Interviewer: The target is a secreted Streptomyces protein: MSLQTRKKNVLRSLGVLAAASALTLGLSGTAQAVPGWWIGWTSDAECGSARGLYGYWKDGTAQGKPFYDTEWDFDVHSYCANTSVSLYTKYKKWTGSKWVDYTRSYHRISAAGSGNNVADVRLYVCKVGVASSCGLIRPE

The starting nanobody, numbered sequentially along its chain, is: QVQLVESGGALVQPGGSLRLSCAASGFPVSLAFSRWYRQAPGKEREWVAGMFARTRKTSYEDSVKGRFTISRDDARNTVYLQMNSLKPEDTAVYYCNVLRWGEYWGQGTQVTVSS

In silico complex, binder last:
Amino acid sequence: MSLQTRKKNVLRSLGVLAAASALTLGLSGTAQAVPGWWIGWTSDAECGSARGLYGYWKDGTAQGKPFYDTEWDFDVHSYCANTSVSLYTKYKKWTGSKWVDYTRSYHRISAAGSGNNVADVRLYVCKVGVASSCGLIRPE
Amino acid sequence: QVQLVESGGALVQPGGSLRLSCAASGFPVSLAFSRWYRQAPGKEREWVAGMFARTRKTSYEDSVKGRFTISRDDARNTVYLQMNSLKPEDTAVYYCNVLRWGEYWGQGTQVTVSS
Repeated sequence: MSLQTRKKNVLRSLGVLAAASALTLGLSGTAQAVPGWWIGWTSDAECGSARGLYGYWKDGTAQGKPFYDTEWDFDVHSYCANTSVSLYTKYKKWTGSKWVDYTRSYHRISAAGSGNNVADVRLYVCKVGVASSCGLIRPE
Repeated sequence: QVQLVESGGALVQPGGSLRLSCAASGFPVSLAFSRWYRQAPGKEREWVAGMFARTRKTSYEDSVKGRFTISRDDARNTVYLQMNSLKPEDTAVYYCNVLRWGEYWGQGTQVTVSS
């Protein structure tokens, strides 16, 4: 039977648990995709959530580090008055000649989109402009 | 009701080719991640190939890369697996899988590659 059924039934009751890094799972294996339900909550577990699909396929290797193509499509919700909530990412990018590190700040992204030549991708749901509100999005 | 029906599995000699089809009903395949899995006797089901929904970018398990091609015809709501240069090791039941609002599987189609 599926993991989807178990995760679905516990979603609301577990929303306040401390986040652990789940996206590092995408670095394992060969040209594998792990598309599935991904979910995250803002750090307060009340004002924002994101749920949806995230997928990644290995596209190559540079300097011993694999890089990926990605695609995502999330439902992003804000539950508090006067509060905007959005998706953010941290990642590294292979430019064709070097790795560029985009892990030092949160980079706002659309609820649906795609990426290429990226590694060490983390997805977050955050209140806009409030870095302390960011919560990690991980497999459901 | 979401339904996936695979077809095209057959007995073929090594070096031959087959095209598997996965006809979907109940939702458009263009909105889902599409995947093919296979299961050989006595083994666990393993991922073979995948395709993103919007960008259609693809990826393959190493042993099939360069020989197998996943594709999709949105007008016919059908996912395909073109299998070339078949080997005895490719003998398995092949399953179509789609994921968007749920994970759905077909019944499987048998591919047998024997000399």

Where do they meet?

Designer: On the target's strands around Leu53 to Trp57 and Thr70 to Asp75, and its loop from Gln32 to Trp37. Every structure and outcome here is a computed prediction, not a laboratory measurement.

Interviewer: Mutations are in the binder, each step building on the best design so far, the template. What about arginine 100 to isoleucine, in CDR3?

Designer: Predicted binding is far weaker. Arg100 forms a salt bridge with target Asp73, which isoleucine cannot make, and the variant has no reliable placement.

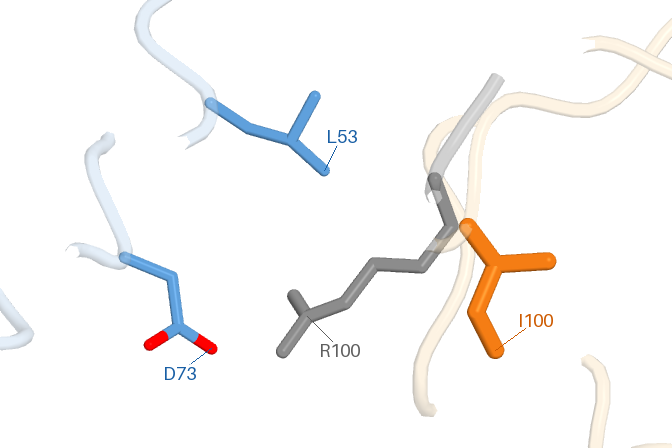
Arginine 100 to isoleucine near target Leu53 and Asp73, with the old side chain gray, the new orange and target residues blue. The close-ups each come from a single predicted structure, whose polar contacts are dashed; the text goes by what most predictions agree on, which may be fewer bonds.

Interviewer: Glycine 50 to histidine, phenylalanine 52 to glutamate and serine 59 to phenylalanine, all in CDR2?

Designer: The predicted effect is strongly negative. All three lie by target Trp57, and Phe52 also reaches Asp69 and Glu71. Glutamate might repel those acids, but the binding mode becomes uncertain and no mutation is isolated.

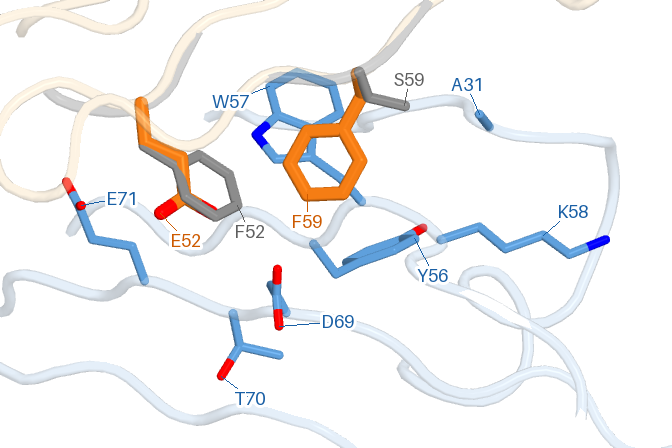
Phenylalanine 52 to glutamate and serine 59 to phenylalanine, overlaid on the earlier pose near target Trp57 and Glu71.

Interviewer: Leucine 99 to valine, in CDR3?

Designer: This is expected to enhance affinity, and becomes the template. Leucine touches target Pro35, Gly36 and Leu53, while valine keeps only Pro35, so the contacts don't explain the gain.

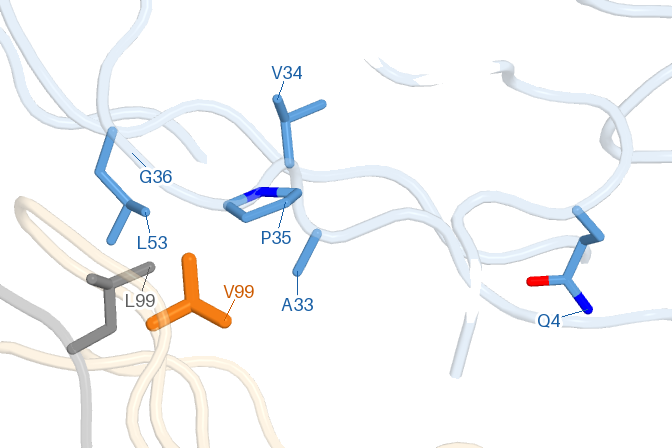
Leucine 99 to valine near target Pro35, Gly36 and Leu53.

Interviewer: Phenylalanine 33 to arginine, in CDR1?

Designer: It is expected to be a much weaker binder, with no dependable pose. Phe33 rests against target Ala33, Leu53 to Gly55 and Glu71, a largely uncharged patch that probably accommodates arginine poorly.

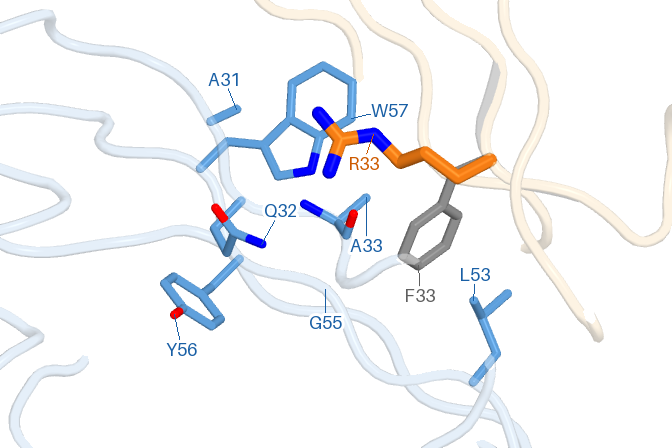
Phenylalanine 33 to arginine, overlaid on the earlier pose near target Ala33 and Leu53.

Interviewer: Serine 59 to isoleucine?

Designer: Predicted binding is much weaker. Serine lies against target Trp57, whereas isoleucine meets Gln32 and Val34 in a different pose. The larger side chain may not fit this template's arrangement.

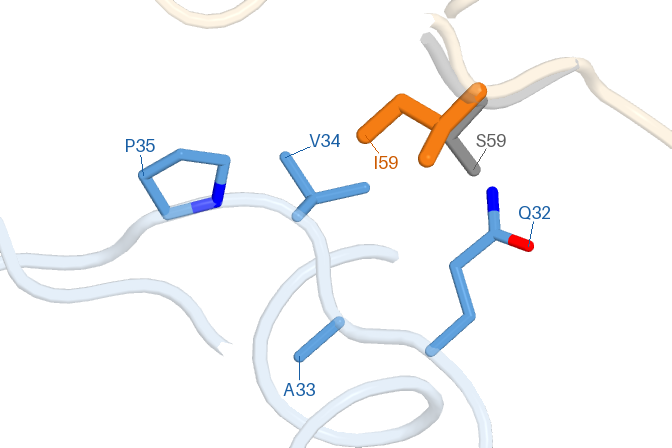
Serine 59 to isoleucine near target Gln32 and Val34, with the old binder overlaid on the new pose.

Interviewer: Methionine 51 to phenylalanine, in CDR2?

Designer: The predicted effect is sharply negative, leaving the pose unresolved. Met51 only grazes target Trp57, so contacts explain little. A rigid ring might disturb the loop itself.

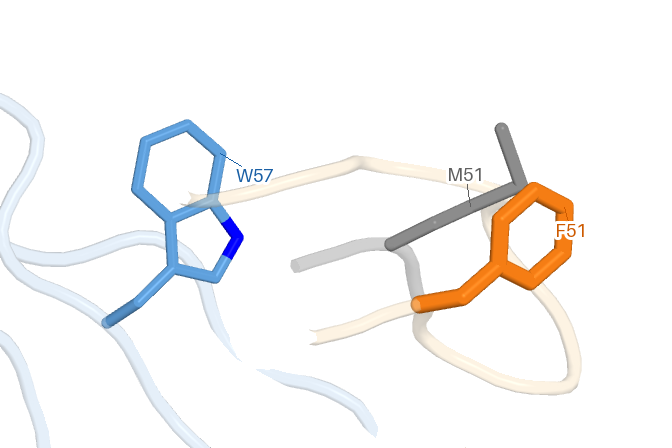
Methionine 51 to phenylalanine near target Trp57.

Interviewer: Arginine 54 to glycine and lysine 57 to glutamine in CDR2, with arginine 100 to lysine?

Designer: Together they are expected to reduce affinity greatly, and no clear pose emerges. In the template, Arg54 hydrogen-bonds to the target backbone at Trp72 and Gly113, while Lys57 and Arg100 form salt bridges with target Asp69 and Asp73. Any of these changes could matter.

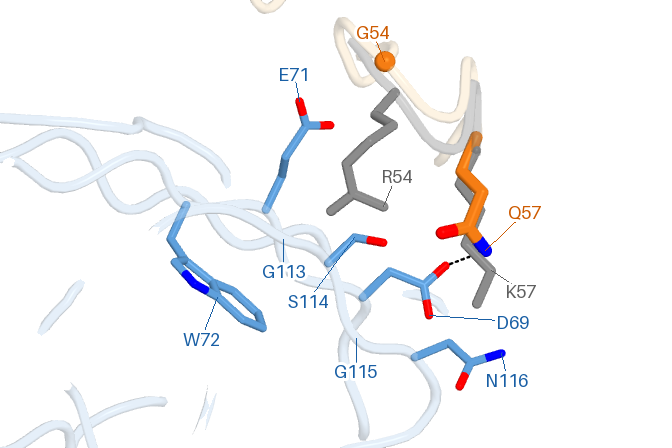
Arginine 54 to glycine and lysine 57 to glutamine near target Asp69, Glu71 and Gly113.

Interviewer: Threonine 55 to isoleucine, in CDR2?

Designer: Predicted binding is far weaker, and the placement doubtful. Thr55 hydrogen-bonds to target Glu71 through both backbone and side chain. Isoleucine is similarly branched but lacks the hydroxyl, the likely problem.

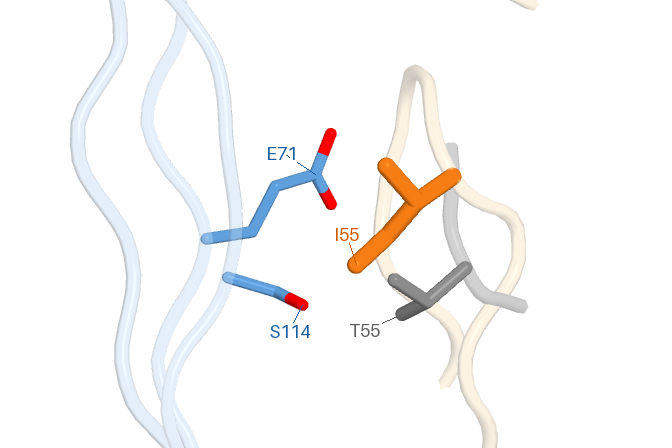
Threonine 55 to isoleucine near target Glu71 and Ser114.

Interviewer: Phenylalanine 33 to valine?

Designer: This is expected to reduce affinity sharply, with no trustworthy pose. Valine is hydrophobic, but probably too short to span target Leu53 to Gly55 as the ring does.

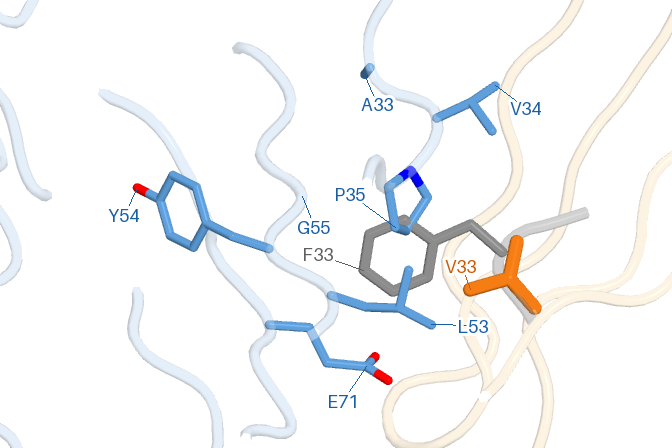
Phenylalanine 33 to valine near target Leu53, Tyr54 and Gly55.

Interviewer: Arginine 35 to glycine in CDR1, phenylalanine 52 to tryptophan and valine 99 to lysine?

Designer: The result is expected to be a stronger binder, and all three carry forward. Gly35 gives up arginine's hydrogen bond to the target's Ala33 backbone. Trp52 gains target Pro35, Leu53 and Tyr54 while leaving Tyr56, Asp69 and Thr70. Lys99 hydrogen-bonds to the backbone of Pro35, which valine simply touched. The pose shifts, moving binder Phe33 onto Pro35 and framework Trp47 onto target Ala33 and Val34. No single mutation can take the credit.

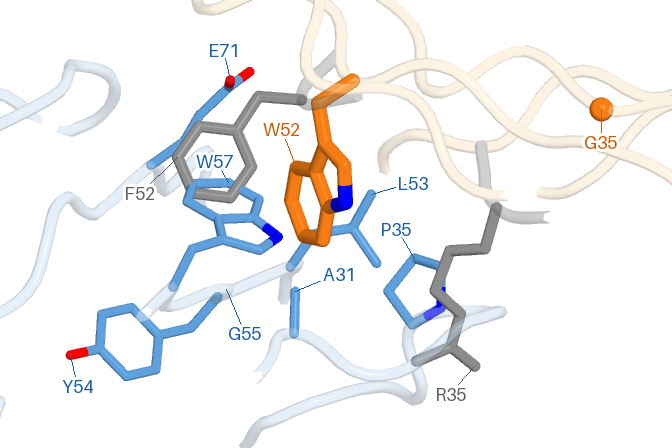
Phenylalanine 52 to tryptophan and arginine 35 to glycine near target Pro35, Leu53 and Trp57.

Interviewer: Phenylalanine 33 to tyrosine?

Designer: Predicted binding is essentially unchanged, so the template stays. The ring still meets target Pro35. Tyrosine gains a hydrogen bond to the target's Ala33 backbone as binder Ser59 loses one, perhaps an even trade.

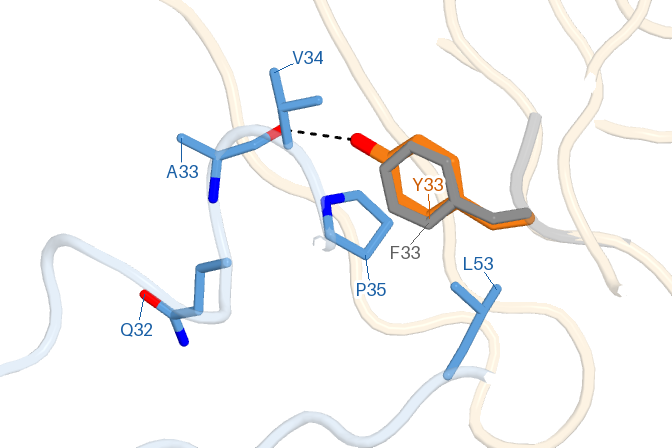
Phenylalanine 33 to tyrosine near target Ala33 and Pro35.

Interviewer: Serine 59 to isoleucine, on this template?

Designer: Here the predicted effect is positive, and the mutation is kept. Serine's hydrogen bond to target Ala33 gives way to packing against Gln32, although binder Trp47 loses Ala33 and Trp101 loses its bond to target Arg51. The shifted pose has already brought position 59 to this loop, which may be why isoleucine now fits.

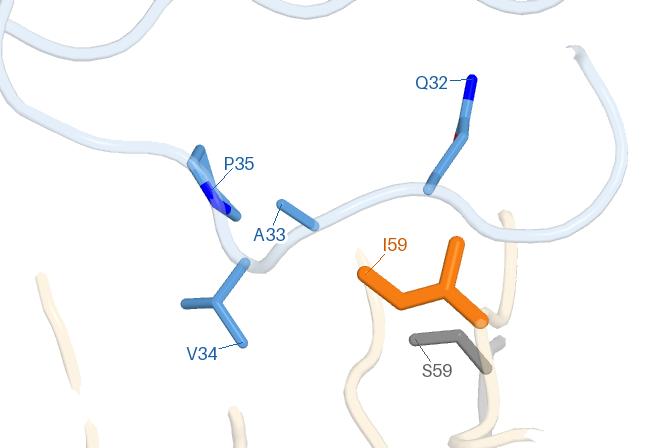
Serine 59 to isoleucine near target Gln32 and Ala33.

Interviewer: Arginine 54 to asparagine?

Designer: That is expected to reduce affinity. Asparagine keeps the backbone hydrogen bond and packing with target Glu71, but loses Ala112 and Gly113. Arginine's reach, and perhaps its charge, seems useful.

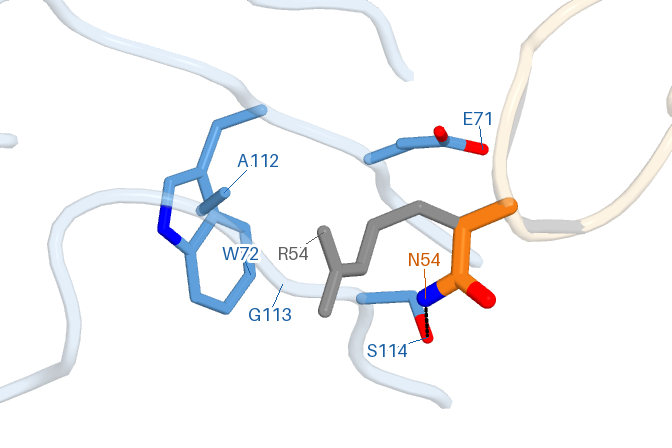
Arginine 54 to asparagine near target Glu71, Ala112 and Gly113.

Interviewer: Threonine 55 to tyrosine, lysine 57 to tyrosine and lysine 99 to phenylalanine?

Designer: Predicted binding is much weaker, despite new contacts in a shifted pose. Tyr55 reaches target Ser114 and Gly115, Tyr57 hydrogen-bonds to Asp69, and Phe99 meets Leu53 and Asp73. But threonine's side-chain bond to Glu71 disappears, as do Lys99's bond to Pro35 and binder Trp101's to Asp73. Those losses may outweigh the gains, though the mutations' effects can't be separated.

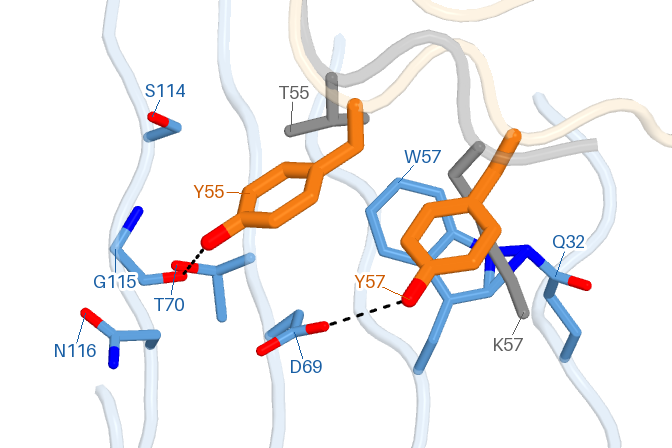
Threonine 55 to tyrosine and lysine 57 to tyrosine near target Trp57, Asp69 and Ser114.

Interviewer: Leucine 31 to isoleucine, in CDR1?

Designer: The predicted effect is neutral, and leucine stays. Both side chains merely brush target Asp73.

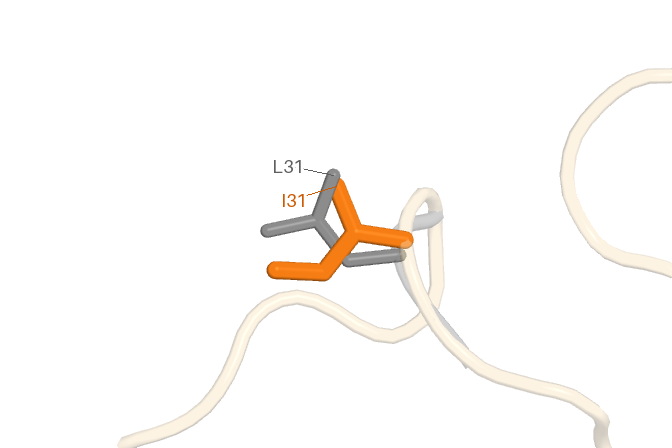
Leucine 31 to isoleucine, with no target residue close enough to draw.

Interviewer: Tryptophan 52 to phenylalanine?

Designer: Predicted binding is about the same, so Trp52 remains. Phenylalanine loses target Leu53 and Tyr54 but keeps Pro35, Gly55, Trp57 and Glu71, while binder Phe33 and Trp101 add contacts. Either ring appears sufficient.

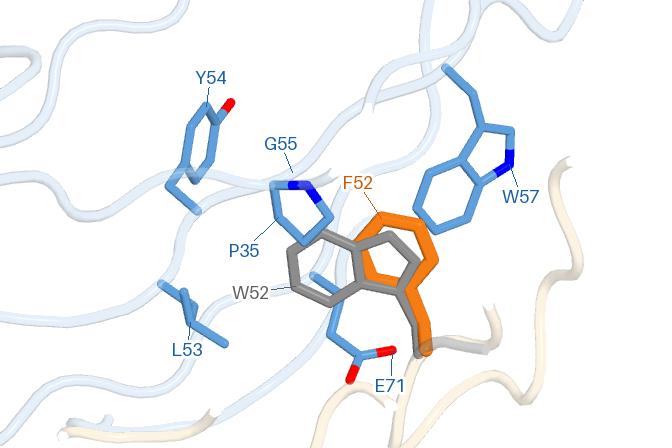
Tryptophan 52 to phenylalanine near target Pro35, Gly55 and Trp57.

Interviewer: Which design comes out best?

Designer: The template with Gly35, Trp52, Ile59 and Lys99. It has a confidently modelled interface and is expected to be a far stronger binder than the start: QVQLVESGGALVQPGGSLRLSCAASGFPVSLAFSGWYRQAPGKEREWVAGMWARTRKTIYEDSVKGRFTISRDDARNTVYLQMNSLKPEDTAVYYCNVKRWGEYWGQGTQVTVSS

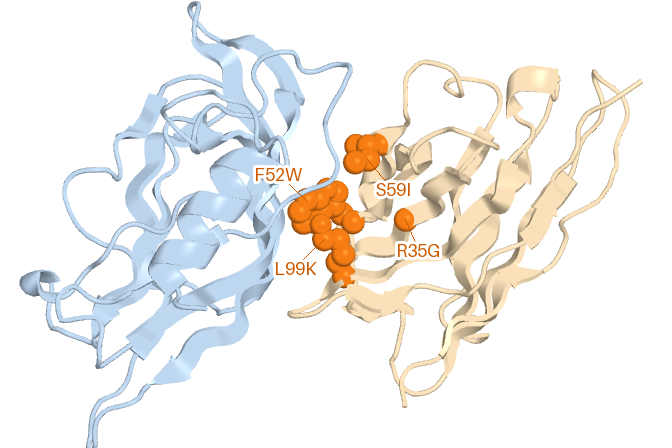
The final complex, target pale blue and binder pale orange, with side chains that differ from the start as orange spheres.

Interviewer: What does this target want from a binder?

Designer: The predictions favor aromatic rings at binder positions 33 and 52, against target Pro35 and the strand leading to Trp57. They favor polar partners for the target's acids: Thr55's hydroxyl and long Arg54 at Glu71, and Arg100 at Asp73. Along the target's loop they favor Lys99 in combination with Gly35 and Trp52, and Ile59 only with those changes in place. They disfavor isoleucine at 55 or 100, valine or arginine at 33, phenylalanine at 51 and a shorter side chain at 54.